The target was the phosphate regulon transcriptional regulatory protein PhoB, from Alphaproteobacteria.

Target sequence: MYLAVLADDEPNQLELISYHLQKENFTILTALNGDDAFELIQANKPDIIIIDWMMPGLSGISLTRKIRSNKDIKNIPIIILSARGEDIDTSHGLSAGADDYIAKPFSPLELMARIKSLIRRSKNIKNESELTYAGININNNTKEVTVEGSQIKIGKIEYKILSMLLSRPKYVFSREQIIESVWDNNSLIEDRTVDVHVSRLRRSIKKMNSNRKLIKTIHGFGYSITDEIN

Starting minibinder sequence: SLEDLEKYFGPYQAKMLEEIDPVKTREEQKRFIAALTLEEIEQFLKEQEKSQKNPKGGVRAYMNDEHMELLFKELKKRKQ

All structures here were modelled, so every effect on binding is a prediction and not a measurement.

When it came to p.Lys30Ser, predicted binding stayed about where it was. Binder position 30 sat in helix 3, and neither the long, charged lysine nor the small serine kept a lasting contact with the target. There was apparently little to gain or lose here, and the starting design remained the incumbent.

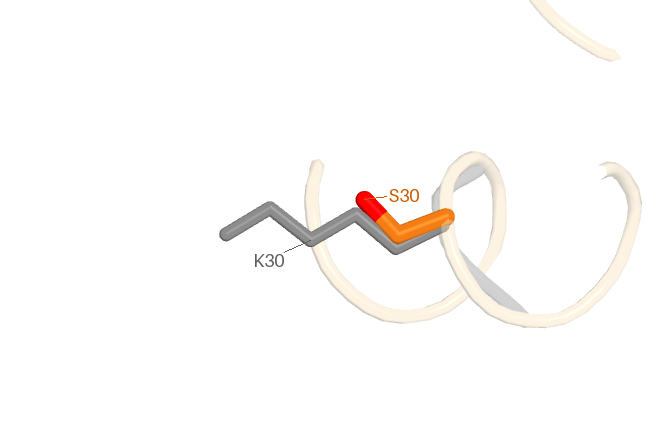
The p.Lys30Ser site, with the old binder overlaid on the new pose, the old side chain gray and the new one orange; target residues, blue in close-ups, were too distant to draw. These views use one predicted model apiece and draw its polar contacts as dashes; the text follows the consensus of the predictions, so the two can differ.

For p.Asn64Ser, the computed binding call was an improvement, and this candidate became the incumbent. In this binder loop, asparagine had rested against target Asn25 and Phe26, with backbone hydrogen bonds to Phe26 and Thr27. Serine kept all of that and gave up the side-chain hydrogen bond to Thr27. Losing a bond does not explain a gain, but the smaller residue may have fitted more easily where the backbones met.

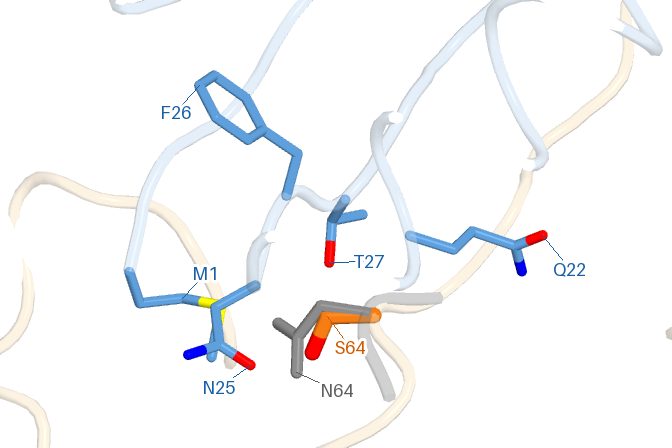
The p.Asn64Ser swap beside target Met1, Gln22, Asn25, Phe26 and Thr27.

In the p.Lys7Trp candidate, the modelled interaction was greatly weakened, and the swap was dropped. Lys7, in binder helix 1, had formed a salt bridge with target Glu39, whereas tryptophan found no stable partner. Binder Asp4 also lost its packing against target Ala43 and sat close to the like-charged Glu39. The bulky ring may have disturbed the helix while leaving that repulsion uncompensated.

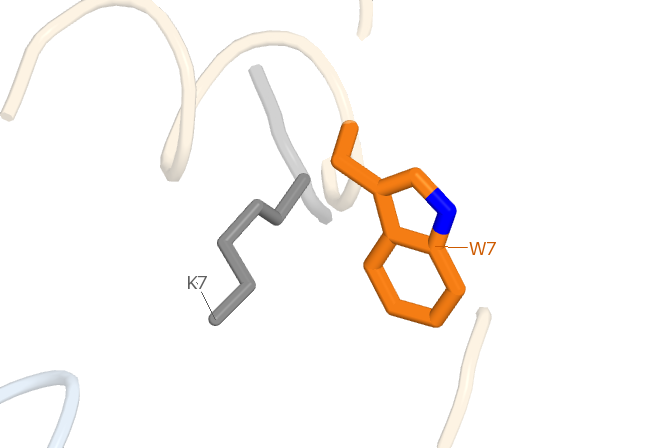
The p.Lys7Trp swap, with the old binder overlaid on the new pose and no target residue near enough to draw.

In terms of predicted binding, p.Arg60Lys left the binder on par with the incumbent and was not kept. Position 60, in the binder's strand, made a main-chain hydrogen bond with the backbone of target Thr30, which lysine supplied just as arginine had. A new contact between binder Glu66 and target Asn25 brought no evident benefit.

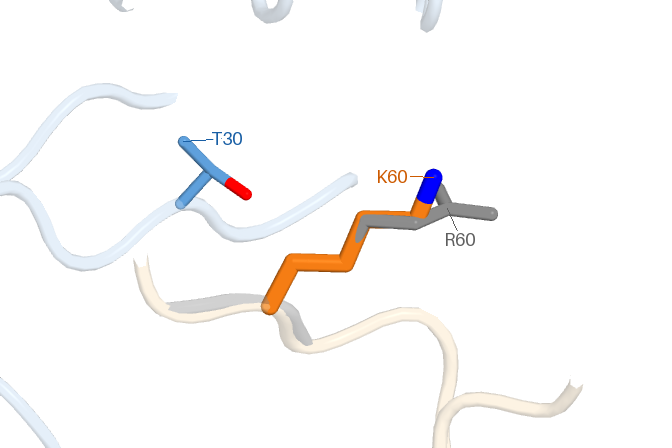
The p.Arg60Lys swap next to target Thr30.

Relative to the incumbent, p.Met63Asn was predicted to bind far worse and was discarded. Met63, in the loop after the binder's strand, had made a backbone hydrogen bond to target Gln22. The variant could not be placed reliably on the target, so its contacts were unknown. One possibility is that the hydrophobic methionine supported the shape of the loop in a way that a short, polar asparagine could not.

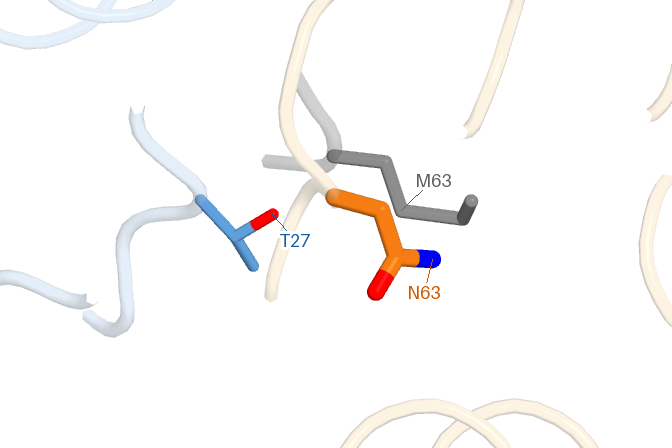
The p.Met63Asn variant overlaid on the earlier design's pose, with target Thr27 drawn.

With p.Asp21Arg in place, predicted binding rose, and the swap joined Ser64 in the incumbent. Aspartate, in binder helix 2, had only grazed target Asn44, and arginine only grazed Ala43 and Asn44, so direct contacts explained little. The charge reversal may have suited a part of the target that included the acidic Asp47.

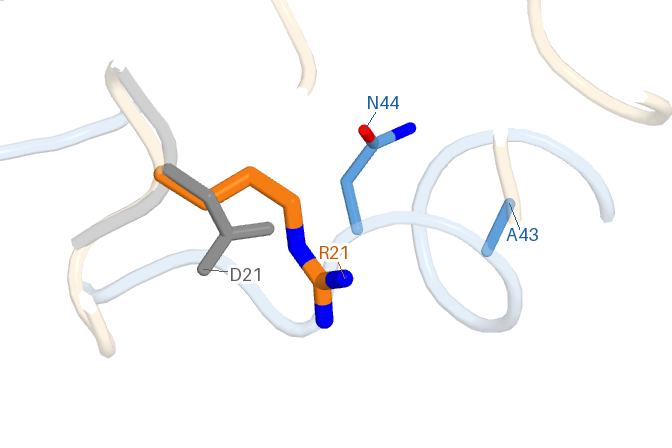
The p.Asp21Arg swap near target Ala43 and Asn44.

As for p.Arg60Lys on this new background, computed binding did not appreciably move. The backbone pairing with target Thr30 persisted, and binder Lys7 picked up some packing against target Glu39. Exchanging one long, positive side chain for another seemed to leave the strand undisturbed, and Arg60 stayed.

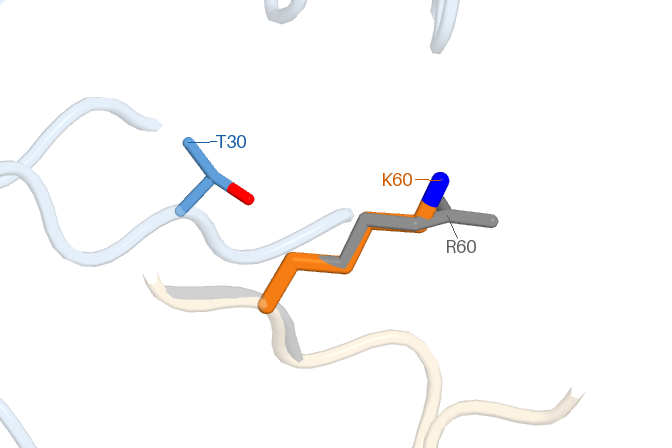
Binder position 60 in the p.Arg60Lys candidate, with target Thr30.

The call on p.Ser64Asn was weaker predicted binding than the incumbent's, so Ser64 was retained. Returning asparagine to the loop restored its side-chain hydrogen bond to target Thr27, while the backbone bonds and the packing against target Met1, Asn25 and Phe26 remained. This agreed with the earlier swap in the opposite direction. An amide must shed water and adopt a particular geometry to form such a bond, and here that may have cost more than it returned.

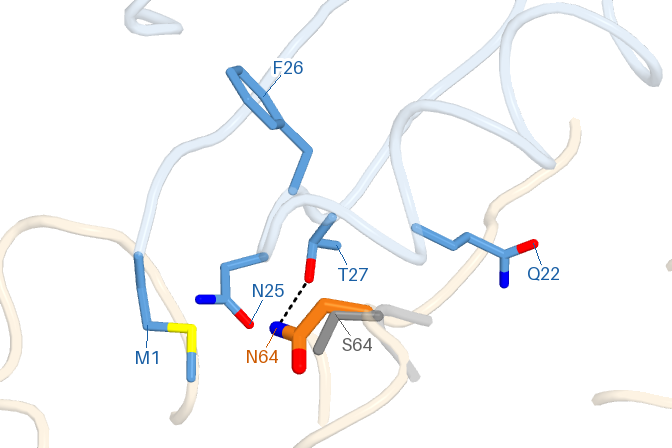
The p.Ser64Asn swap, with the old binder overlaid on the new pose, among target Met1, Gln22, Asn25, Phe26 and Thr27.

In the p.Asp4Trp variant, the predicted interaction was preserved at about the same strength, and the incumbent stood. Aspartate in binder helix 1 had leaned on target Ala43, while tryptophan spread across Glu39, Leu40 and Ala43. However, binder Tyr8, a helical turn away, lost its packing against target Asp36. The large ring's wider coverage may have been offset by that cost to its neighbor.

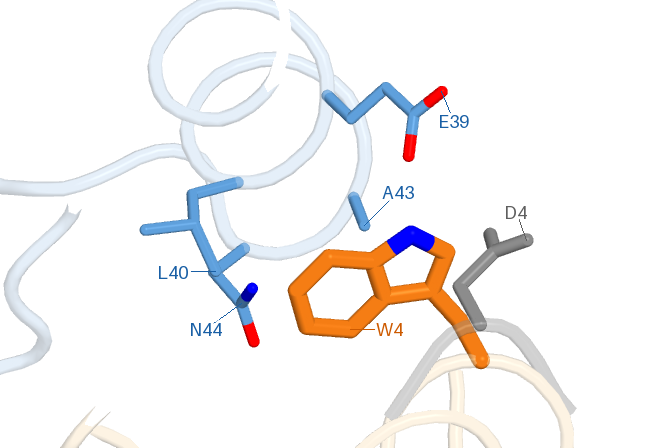
The p.Asp4Trp swap with target Glu39, Leu40, Ala43 and Asn44.

For binding the target, p.Met63Leu was expected to be a match for the incumbent, and Met63 was kept. Leucine maintained the loop's backbone hydrogen bond to target Gln22. Set beside the asparagine result, this suggested that the position needed a hydrophobic side chain, though not specifically methionine, even though its bond to the target ran through the main chain.

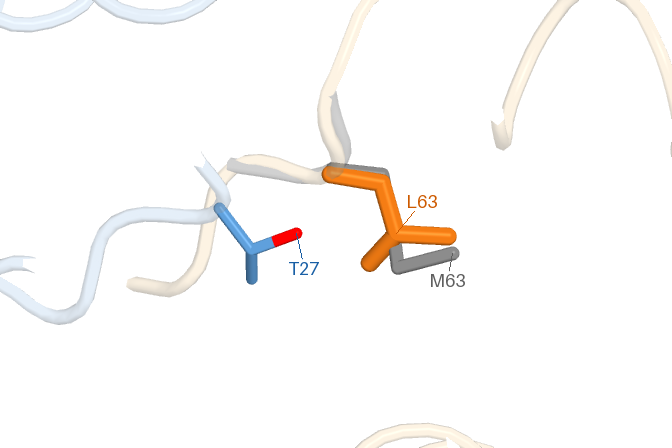
The p.Met63Leu swap, shown with target Thr27.

Compared with the incumbent, p.Asp4Ile bound better in the predictions and was carried forward. Isoleucine kept the helix 1 contact with target Ala43 and added packing against Glu39. Elsewhere, binder Arg21 gained a hydrogen bond to the backbone of target Ala43 and settled against Asn44. Tryptophan had also removed the negative charge without a net gain, so the likelier advantage was a compact hydrophobic group that fitted without costing binder Tyr8 a contact.

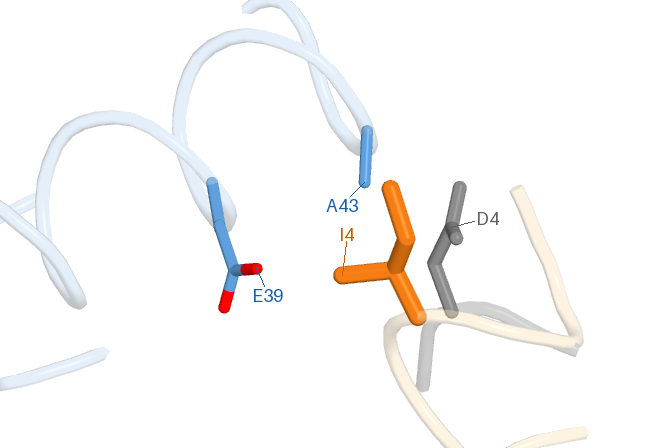
The p.Asp4Ile swap beside target Glu39 and Ala43.

With p.Ser64Ile in place, computed binding fell sharply, and the candidate was rejected. Isoleucine still lay against target Asn25 and Phe26, but the backbone hydrogen bonds to Phe26 and Thr27 disappeared. The losses spread: binder Asp65 lost its backbone pairing with target Gln22, binder Ile20 came away from target Thr27, and binder Arg21 lost its bond to target Ala43. A bulky, beta-branched side chain probably kept this loop from seating closely.

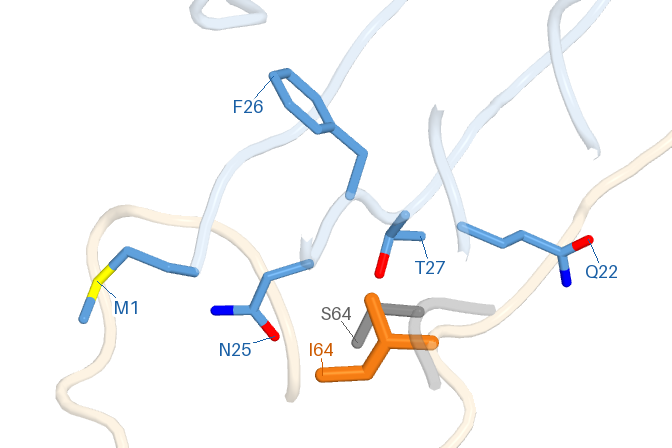
The p.Ser64Ile swap among target Met1, Gln22, Asn25, Phe26 and Thr27.

When it came to p.His67Phe, predicted binding got better, making this the new incumbent. Histidine, in binder helix 5, had packed against target Met1 and hydrogen-bonded to Thr27. Phenylalanine kept only the packing, and its nonpolar ring plausibly suited the methionine better. Binder Ile20 also reached target Met1. Binder Arg21 moved its packing from target Asn44 to Leu3, which binder Pro22 no longer touched, and shifted its hydrogen bond from the backbone of target Ala43 to that of Asn44. Those rearrangements may have contributed too.

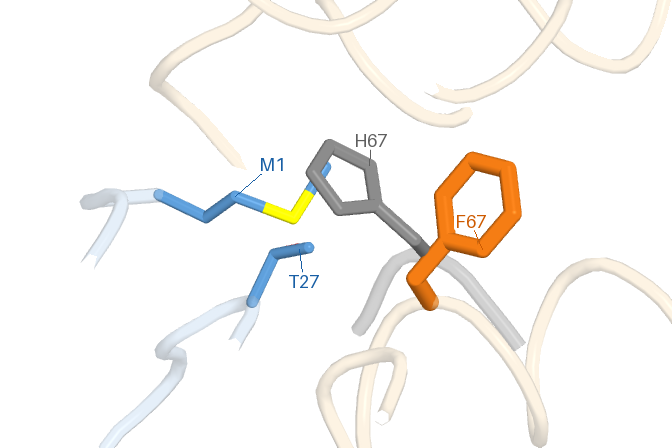
The p.His67Phe swap with target Met1 and Thr27.

For p.Arg60Lys, now alongside Ile4 and Phe67, the computed binding call was essentially unchanged, and the swap was not adopted. The strand again held its backbone bond to target Thr30, while binder Ser64 gained a contact with target Met1. Arginine and lysine looked interchangeable here, although that said nothing about whether the positive charge was dispensable.

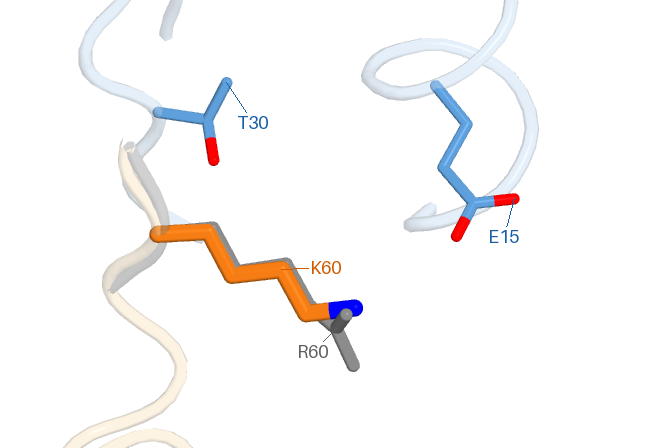
The p.Arg60Lys swap with target Glu15 and Thr30.

In the p.Ile20Val candidate, the modelled interaction held at about the incumbent's level, and Ile20 stayed. Isoleucine, in binder helix 2, had touched both target Met1 and Thr27, while the shorter valine reached only Met1. Binder Ser64 also came up against target Met1. Either the Thr27 contact was worth little or the small adjustment made up for it.

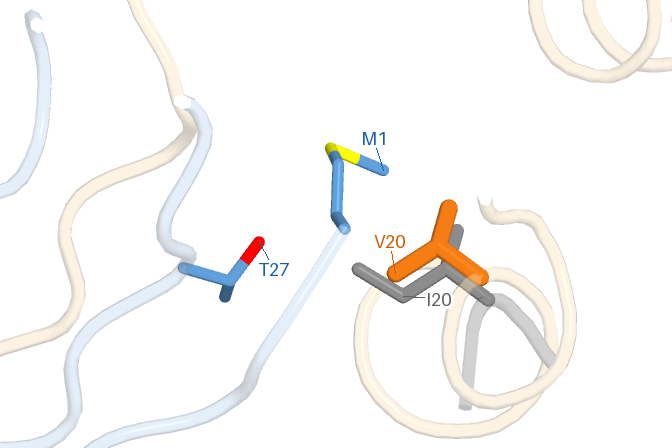
The p.Ile20Val swap near target Met1 and Thr27.

In terms of expected binding, p.Lys7Asn put the binder roughly level with the incumbent and was not taken forward. The helix 1 salt bridge to target Glu39 gave way to a glancing contact. This put the tryptophan result in perspective, since losing the salt bridge was not necessarily costly. Tryptophan's bulk, or the acidic Asp4 still in the binder at that stage, could have made the difference, but the two candidates did not separate those explanations.

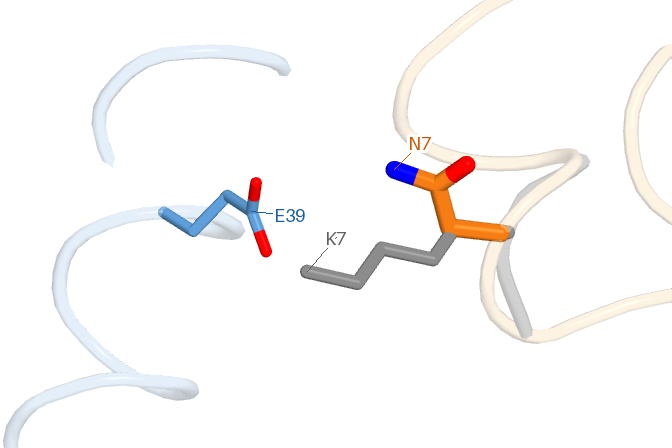
The p.Lys7Asn swap next to target Glu39.

Relative to the incumbent, p.Glu66Leu was predicted to bind about the same, so Glu66 remained. Both side chains, in binder helix 5, merely brushed target Asn25, which presumably left leucine little surface to bury. A new hydrogen bond from binder Gln29 to target Asn25 gave no clear advantage.

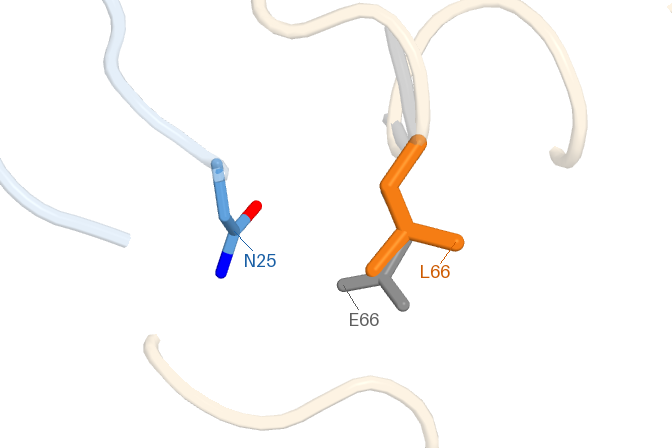
The p.Glu66Leu swap beside target Asn25.

With p.Ile20Met in place, computed binding stayed level, and the incumbent was kept. Like valine, the flexible methionine held on to target Met1 and lost Thr27, while binder Ser64 gained contact with target Met1. This helix 2 position seemed to accept hydrophobic side chains of several shapes.

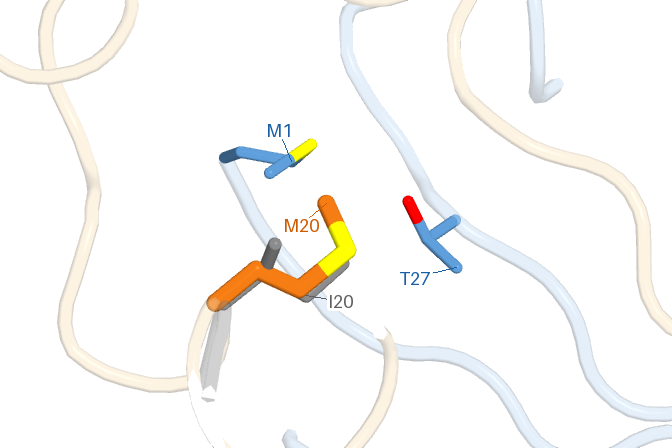
The p.Ile20Met swap with target Met1 and Thr27.

The best design overall carried p.Asp4Ile, p.Asp21Arg, p.Asn64Ser and p.His67Phe. It was predicted to bind far better than the starting design, and its interface was modelled with confidence.

Final sequence: SLEILEKYFGPYQAKMLEEIRPVKTREEQKRFIAALTLEEIEQFLKEQEKSQKNPKGGVRAYMSDEFMELLFKELKKRKQ

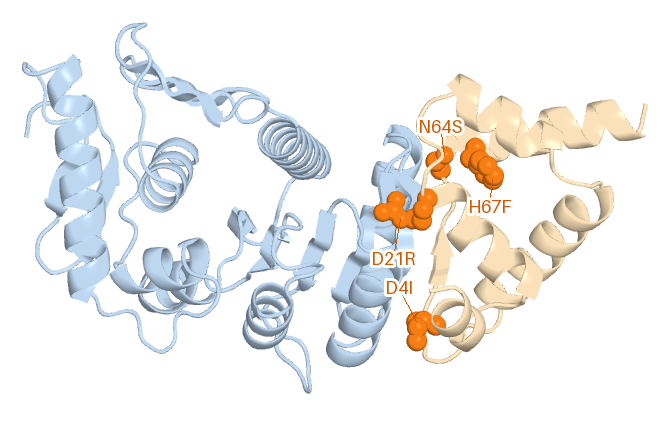
The whole final complex, with the target pale blue, the binder pale orange and the side chains that differ from the start as orange spheres.

Taken together, the predictions favored a binder that laid its backbone closely along target residues 26 to 30. In the final model, binder Arg60, Tyr62 and Ser64 paired with target Thr30, Ile28 and Phe26, respectively, while binder Asp65 bonded to the backbone of target Gln22 and formed a salt bridge with Lys23. This stretch did best with a small serine at binder position 64 and a hydrophobic methionine or leucine at 63. Binder Tyr62 also packed broadly, as did binder Tyr8 against target Asp36 and Leu40, although neither tyrosine was varied.

Around that core, the predictions favored a compact hydrophobe at binder position 4, against target Glu39 and Ala43, and phenylalanine at 67 with a nonpolar residue at 20, both against target Met1. They preferred arginine to aspartate at binder position 21, where it ultimately bonded to the backbones of target Asn44 and Lys45 and formed a salt bridge with Asp47. The swaps tried at binder positions 30, 60 and 66 made little difference. The choices to avoid were tryptophan at 7, at least alongside Asp4, a polar asparagine at 63, and larger residues at 64, where asparagine plainly lowered predicted binding and isoleucine lowered it severely.